# Mutations in a Minibinder Against a DUF5085 Family Protein from *Ruminococcus*

The target is a DUF5085 family protein from *Ruminococcus*.

Target sequence: MQITEHQSIHIDNLISYNTNIRYSDILKLTHYISDNIKVLDLTQKDKIIFSEKNHLPDDTVNVNILIPVNEIIPKCEEFDYRPVFHLDNAVIIRHEGNWTEIHNTETVLHEFIENNNFKTVTSSYYIVVRNGNSNSEDCIIDICIGVEAQSHR

Starting binder sequence: MEEFDEENDEELEEFLEELEEQLERFYKKIKEKTKGNEELYEYYKKRYKKLKKALDEIANGNGDISISTKLSLIKFIIRLALAQIDKQ

Predicted complex (target, then binder):
Amino acid sequence: MQITEHQSIHIDNLISYNTNIRYSDILKLTHYISDNIKVLDLTQKDKIIFSEKNHLPDDTVNVNILIPVNEIIPKCEEFDYRPVFHLDNAVIIRHEGNWTEIHNTETVLHEFIENNNFKTVTSSYYIVVRNGNSNSEDCIIDICIGVEAQSHR
Amino acid sequence: MEEFDEENDEELEEFLEELEEQLERFYKKIKEKTKGNEELYEYYKKRYKKLKKALDEIANGNGDISISTKLSLIKFIIRLALAQIDKQ
């Protein structure tokens, strides 16, 4: 119902950070990252993006977190530099509410993709519009999947 | 039941050791970069105090995140701070 199509996303100059965390900790981690890079006089220039790489035992996930920042940071052991994040043609659904219910929202997006015969070219990306409170309530997350451009007459 | 708390105590002890090691590495880098420059040393000393305060708040239970997640966050922040110093 709240799905948008044909969206283009372009974000420059990101820190790419991979870590294993408890699934329930993902939004809290993005919040703490946002707050703590300010101690280093770094400016977050855009919303944090994350993607899930692998699910592990005990509700642990391997995640990639992209942090758009105002300066180029050299690569090191724990993180990498990413010059651009780009999706040419995305379908997007906005999740508003509790983080624990994100699966329900993502199911709606996948059903929409299947029913409209879209062909996906990316996995799901999660854009943190609002982290929510300490219990991850009242969050706003855009779930984005890149799809092939379809030929039209 | 309380026997299982010893595993948590070991994890916490490793966490605190890692934090101390990372802070000492950061402090050593400051002394190297500011050798012979008192004004620059005072600038980075103030930044170190802000960083240490932020890390202490994470370590002392900012929210309900796991110890391993706290450690990951602390390592990320310290390594970012070190990368900024090296960039100069």

All structures and binding outcomes below are computed, not measured, so experiments could turn out differently.

1. The first candidate, scored against the starting design as baseline, carries leucine in place of Ala54, tyrosine in place of Phe76, valine in place of Ile77 and lysine in place of Ala83; the predicted effect is strongly detrimental. Ala54 is on the binder's helix 2, the others on helix 3. Phe76 sits among the target's Ile15, Tyr17, Ile33, Ile67 and Phe79; Tyr76 keeps only Ile15 and Phe79 of these, adding Ile73 and Cys76. The binder also shifts on the target, and Ser66 and Thr69 lose their hydrogen bonds to the target's Asp25. Tyrosine's added hydroxyl may suit this greasy pocket poorly, but the four mutations are not separated. The baseline stands.

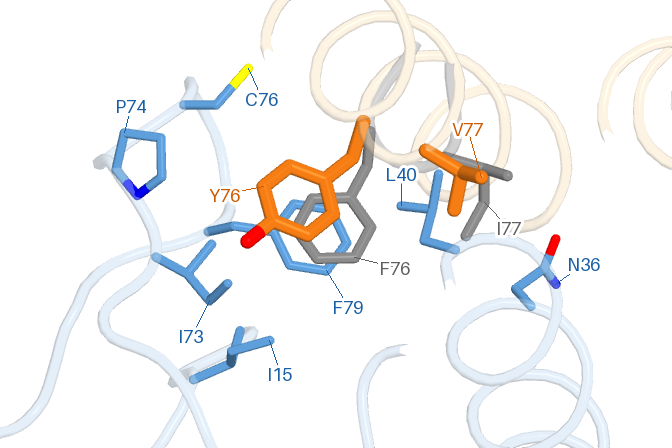
Close-up of tyrosine in place of Phe76 and valine in place of Ile77, with the old side chains gray, the new ones orange and target residues including Ile15, Asn36, Leu40 and Phe79 blue; the old binder is laid onto the new pose. The close-ups each come from a single predicted structure, whose polar contacts are dashed; the text follows the consensus of the predictions, so the two can differ.

2. With valine in place of Tyr43, tyrosine in place of Leu73, tyrosine in place of Arg79 and phenylalanine in place of Leu80, the target is predicted to be engaged much worse than by the baseline. In the baseline, Leu73 and Leu80 on helix 3 cover nonpolar target residues, including Ile33 and Leu40, while Arg79 forms salt bridges with the target's Glu77 and Glu78. The model gives no reliable placement for the mutated binder, so the contacts cannot explain the loss. The baseline is kept.

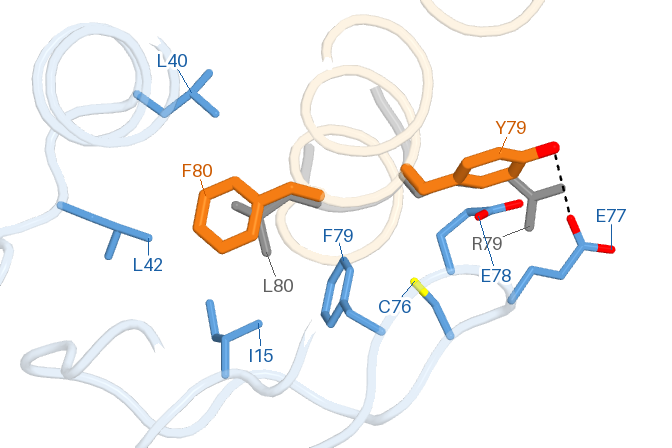
Close-up of phenylalanine in place of Leu80 and tyrosine in place of Arg79, near the target's Leu40, Leu42, Glu77, Glu78 and Phe79.

3. What lysine in place of Arg47, lysine in place of Asp64, tryptophan in place of Ile77 and tryptophan in place of Ala83 do together to predicted binding is weaken it greatly. Arg47, on helix 2, pairs with the target's Asp41 and hydrogen-bonds to the backbone of Leu40. Ile77 rests on the target's Asn36, and Ala83 lies at the edge of the contact. Two small or medium side chains become very bulky here, which may be hard to accommodate, but again no trustworthy pose emerges to show it. The baseline is unchanged.

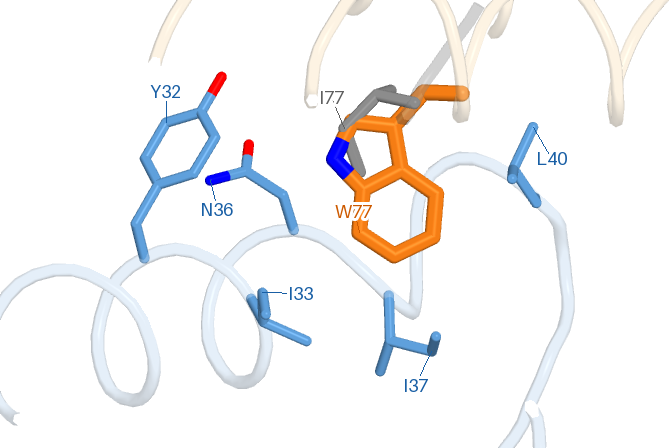
Close-up of tryptophan in place of Ile77, near the target's Tyr32, Ile33, Asn36, Ile37 and Leu40.

4. Against the baseline, histidine in place of Ile65 is predicted to lose heavily on binding. Ile65 lies in the loop before helix 3 and nestles against the target's Asp25, Lys28 and Tyr32. His65 gains a hydrogen bond to Tyr32 but gives up Asp25 and Lys28, and the backbone hydrogen bond from Ser66 to Asp25 disappears. As this mutation is alone, the predicted loss belongs to it; one new polar contact probably does not repay the lost nonpolar packing. The baseline remains.

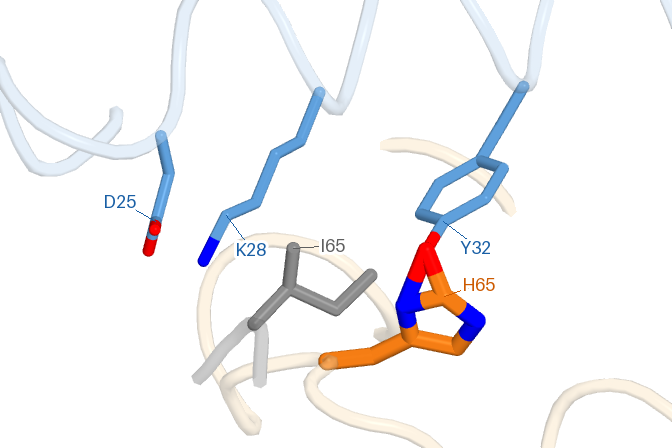
Close-up of histidine in place of Ile65, with the target's Asp25, Lys28 and Tyr32.

5. The candidate with glutamate in place of Lys50, glycine in place of Leu73, glycine in place of Ala81 and tyrosine in place of Lys87 is scored; the predicted effect is detrimental. Leu73 packs against the target's Leu29, Tyr32 and Ile33, whereas Gly73 leaves only faint contact with the first two. Lys87 loses its salt bridge to the target's Glu71, and Tyr87 leans on Pro74 and Lys75 instead. Glycine has no side chain to fill the space, a likely contributor, though the mutations are not tested apart. The baseline stands.

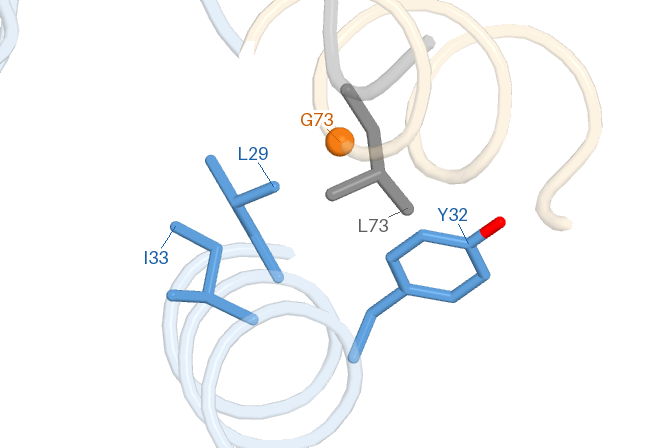
Close-up of glycine in place of Leu73, with the target's Leu29, Tyr32 and Ile33.

6. With histidine in place of Ser72, the target is predicted to be engaged about as well as by the baseline. Ser72, on helix 3, makes a backbone hydrogen bond to the target's Tyr17 and a side-chain one to Thr19. His72 keeps the first and loses the second. Hydrogen bonds from Ser66 and Thr69 to Asp25 also go, while Ile58 gains packing on Tyr32. These changes may roughly offset one another. The baseline is kept.

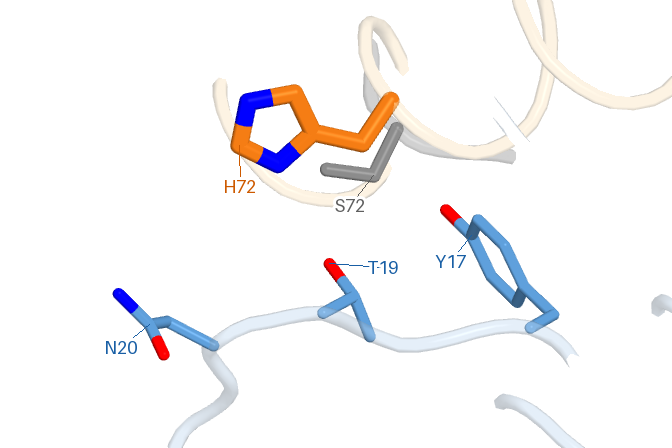
Close-up of histidine in place of Ser72, with the target's Tyr17, Thr19 and Asn20.

7. What arginine in place of Leu51, isoleucine in place of Leu73, valine in place of Leu80 and phenylalanine in place of Gln84 do together to predicted binding is leave it about as it was. Arg51 gains a salt bridge to the target's Asp41. Ile73 keeps Leu29 and Tyr32 but not Ile33; the shorter Val80 gives up Ile15 and Leu42. Phe84 trades a hydrogen bond to Leu40's backbone for a broad surface running from Leu42 to Pro74. Gains may be balancing losses. The baseline is unchanged.

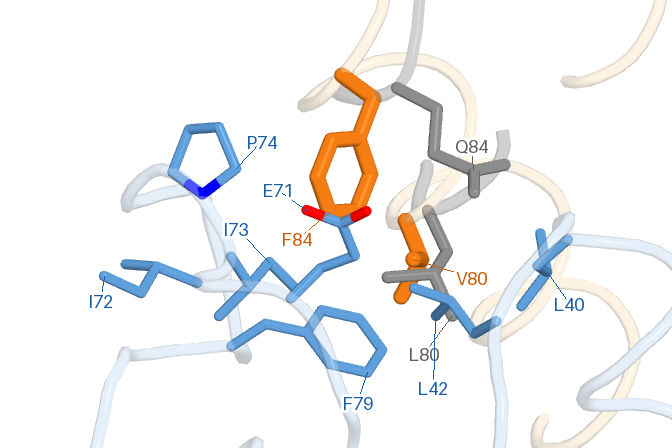
Close-up of valine in place of Leu80 and phenylalanine in place of Gln84, near the target's Leu40, Leu42, Ile73 and Pro74.

8. Against the baseline, leucine in place of Tyr43, serine in place of Arg47, leucine in place of Lys50 and tyrosine in place of Ala83 are together predicted to tie on binding. Ser47 reaches nothing on the target, so both the salt bridge to Asp41 and the hydrogen bond to Leu40's backbone vanish. Tyr83, however, packs on the target's Glu71, Ile73 and Pro74 and hydrogen-bonds to Glu71. The larger aromatic side chain may make up for what is lost at position 47. The baseline remains.

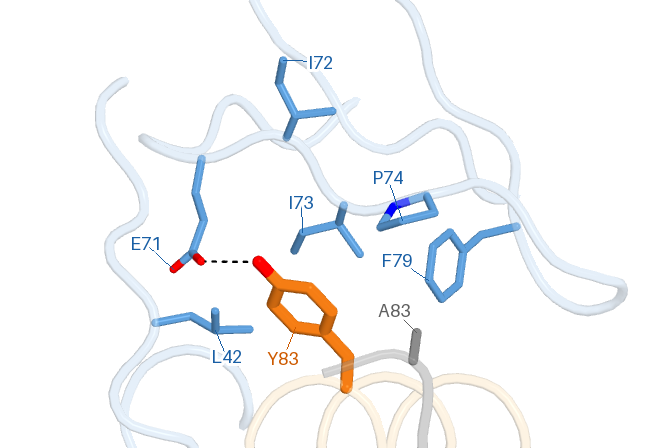
Close-up of tyrosine in place of Ala83, with target residues including Glu71, Ile73 and Pro74.

9. The candidate with proline in place of Asn62 is scored; the predicted effect is inconsequential. This loop residue has no lasting contact with the target before or after the mutation. Elsewhere, Lys50 gains a salt bridge to the target's Asp41 and Ser72 a hydrogen bond to Tyr17, without a predicted benefit. The baseline stands.

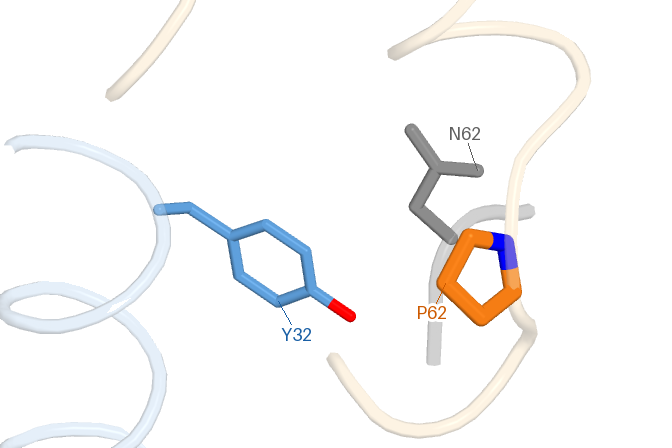
Close-up of proline in place of Asn62, with the target's Tyr32.

10. With arginine in place of Leu80, the target is predicted to be engaged much worse than by the baseline. Leu80 is surrounded by the target's Ile15, Leu40, Leu42, Ile73 and Phe79. Arg80 holds on to Leu40 alone and pairs with Glu71, while the binder shifts and several hydrogen bonds, including those to Asp25, are lost. The mutation is tested alone, and a charged side chain is probably costly in this nonpolar setting. The baseline is kept.

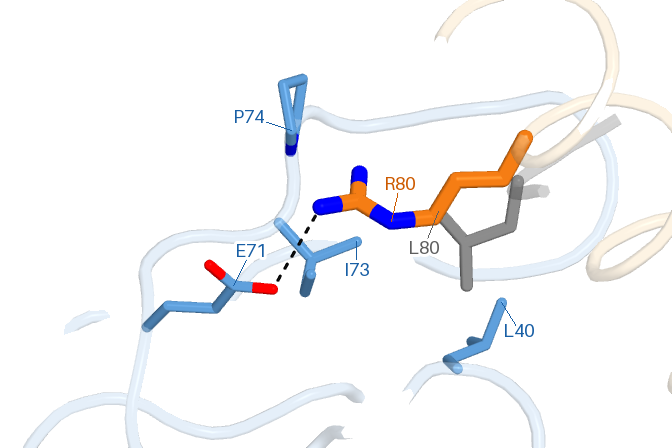
Close-up of arginine in place of Leu80, with the target's Leu40, Glu71, Ile73 and Pro74 and the old binder laid onto the new pose.

11. What methionine in place of Leu73, alanine in place of Phe76, histidine in place of Arg79 and tyrosine in place of Ala83 do together to predicted binding is weaken it greatly. Ala76 no longer touches the target's Ile15, Tyr17, Ile33 or Ile67, and His79 loses the salt bridges to Glu77 and Glu78. Met73 still finds nonpolar partners, and Tyr83 packs on Pro74, but the binder shifts. Alanine is probably too small to replace Phe76, although the combination leaves this unproven. The baseline is unchanged.

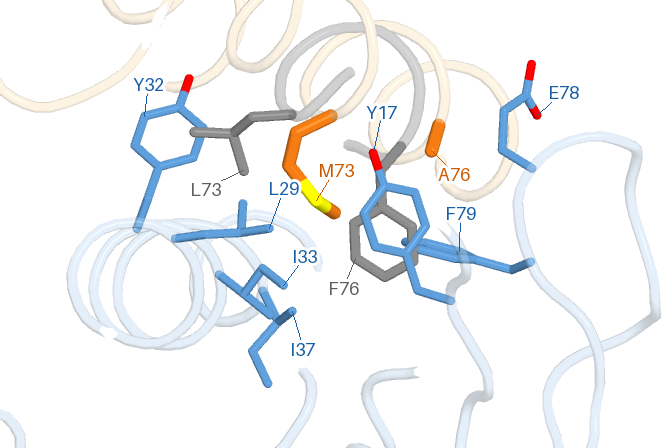
Close-up of methionine in place of Leu73 and alanine in place of Phe76, near the target's Tyr17, Leu29, Tyr32, Ile33 and Phe79.

12. Against the baseline, isoleucine in place of Gln84 is predicted to win on binding. Gln84, near the end of helix 3, hydrogen-bonds to the backbone of the target's Leu40. Ile84 drops that bond and packs on Leu40 and Leu42. Ile58 also gains contact with Tyr32, though hydrogen bonds to Asp25 are lost. With only this residue changed, the predicted gain is its own, probably because a nonpolar side chain matches the two leucines. This candidate becomes the new baseline.

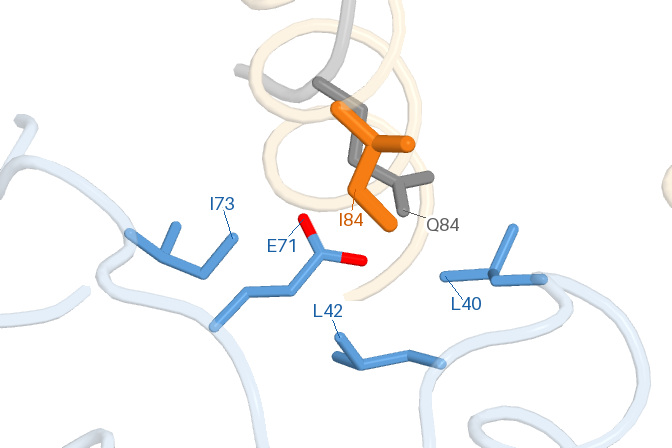
Close-up of isoleucine in place of Gln84, with the target's Leu40, Leu42, Glu71 and Ile73.

13. The candidate with aspartate in place of Leu73, phenylalanine in place of Leu80, isoleucine in place of Ala83 and arginine in place of Lys87 is scored; the predicted effect is strongly detrimental. Asp73 hydrogen-bonds to the target's Tyr17 and Thr19 but loses packing on Tyr32 and Ile33. Phe80 loses Leu40, Leu42 and Ile73, while Arg87 preserves the salt bridge to Glu71. The binder shifts, and Arg47 no longer pairs with Asp41. A charge at position 73 is a plausible problem, but not an isolated one. The baseline, with Ile84, stands.

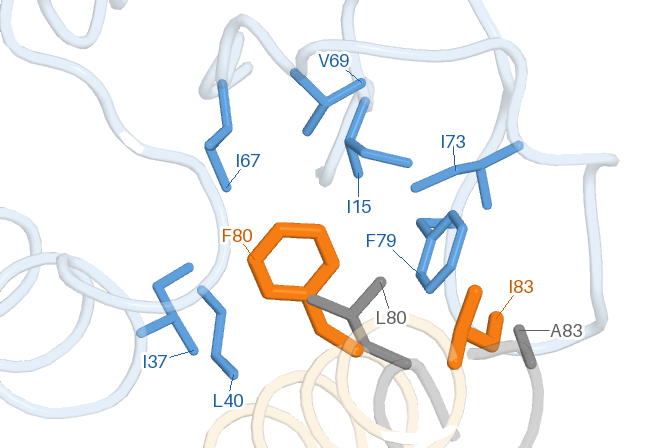
Close-up of phenylalanine in place of Leu80 and isoleucine in place of Ala83, near the target's Ile15, Ile37, Leu40, Ile73 and Phe79.

14. With aspartate in place of Gly61, the target is predicted to be engaged about as well as by the baseline. Gly61, in the loop, only grazes the target's Tyr32. Asp61 packs on it and forms a hydrogen bond, but Asp64 loses the same two kinds of contact with Tyr32. One aspartate seems to take over from the other. The baseline is kept.

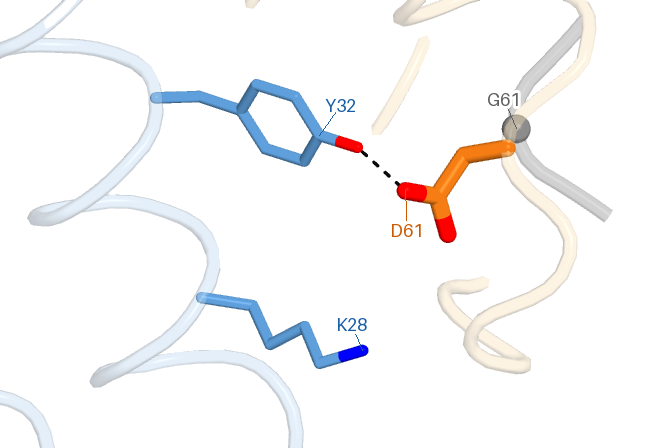
Close-up of aspartate in place of Gly61, with the target's Lys28 and Tyr32.

15. What asparagine in place of Met1, lysine in place of Ser68, serine in place of Thr69 and alanine in place of Arg79 do together to predicted binding is strengthen it. Asn1 and Lys68 have no lasting contact with the target, and Ser69 retains the hydrogen bond to Asn20's backbone. Ala79 gives up a salt bridge to the target's Glu78 but packs on Glu78 and Phe79. Arg47 regains its hydrogen bond to Leu40's backbone. The contacts do not show which mutation is responsible. This candidate becomes the new baseline.

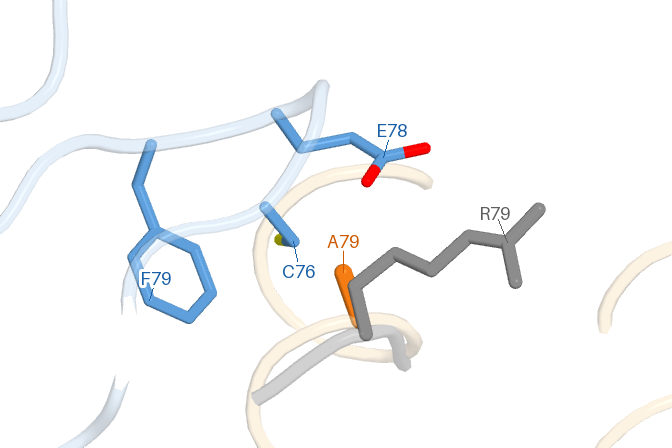
Close-up of alanine in place of Arg79, with the target's Cys76, Glu78 and Phe79.

16. Against the baseline, alanine in place of Ile65 is predicted to lose heavily on binding. Ile65 packs on the target's Ile21, Asp25, Lys28 and Tyr32; Ala65 has no lasting contact with any of them. Arg47, away on helix 2, also loses its salt bridge to Asp41. Since nothing else is mutated, the predicted loss belongs to this position, where alanine is probably too small. The baseline remains.

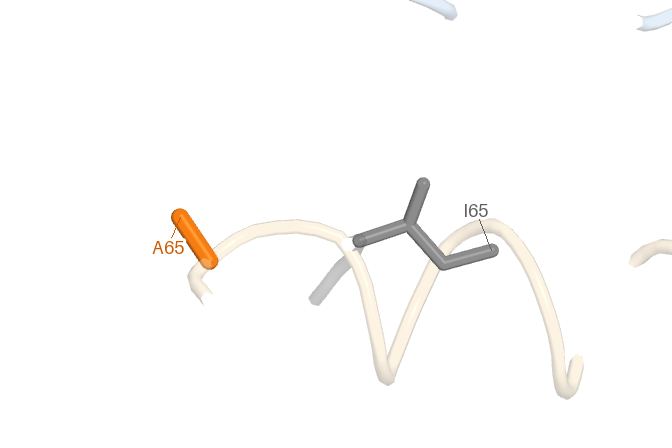
Close-up of alanine in place of Ile65, with the old binder laid onto the new pose and no target residue close enough to be drawn.

17. The candidate with tyrosine in place of Arg25, tyrosine in place of Leu51, isoleucine in place of Ala79 and methionine in place of Lys87 is scored; the predicted effect is strongly detrimental. Met87 loses the salt bridge to the target's Glu71 and the hydrogen bond to Ile72's backbone, keeping only faint contacts. Tyr51 retains Val39 but not Leu40, whereas Ile79 gains Cys76. Losing the positive charge opposite Glu71 may contribute, but the mutations are not separated. The baseline stands.

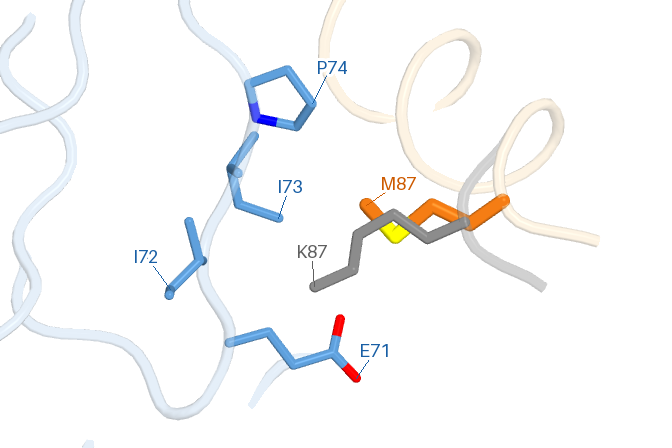
Close-up of methionine in place of Lys87, with the target's Glu71, Ile72, Ile73 and Pro74.

The overall best design is therefore the candidate from paragraph 15, which also carries Ile84 from paragraph 12. It is predicted to bind far better than the starting design.

Final binder sequence: NEEFDEENDEELEEFLEELEEQLERFYKKIKEKTKGNEELYEYYKKRYKKLKKALDEIANGNGDISIKSKLSLIKFIIALALAIIDKQ

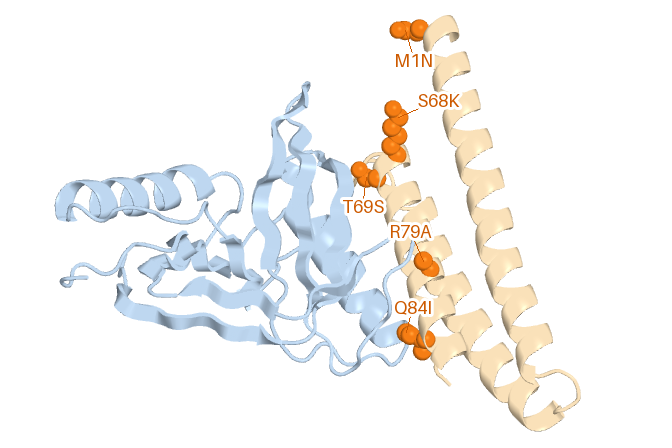
The whole final complex, with the target pale blue, the binder pale orange and the side chains that differ from the start shown as orange spheres.

**What this target wants from a binder**

The predictions favor a nonpolar face on helix 3, continued by the loop before it. Position 65 calls for a sizeable aliphatic side chain: histidine and alanine each fail there alone. Position 80 favors leucine; arginine alone is heavily penalized, valine is tolerated in one combination, and phenylalanine appears only in losing ones. Position 84 gains from isoleucine against the target's Leu40 and Leu42.

Evidence elsewhere is less direct. Phe76 is best kept, since tyrosine and alanine occur only in losing combinations. At position 73, leucine is the safe choice and isoleucine is tolerated in company, while glycine and aspartate accompany losses. Lys87 suits the acidic Glu71, though no change there is tested alone. Arg47 pairs with Asp41, yet a combination without it holds level, so it looks useful rather than essential. Alanine is acceptable at position 79 despite the lost salt bridge.

Positions 61, 62 and 72 tolerate the single mutations tried. The main things to avoid are charge at position 80 and a shortened or polar side chain at position 65.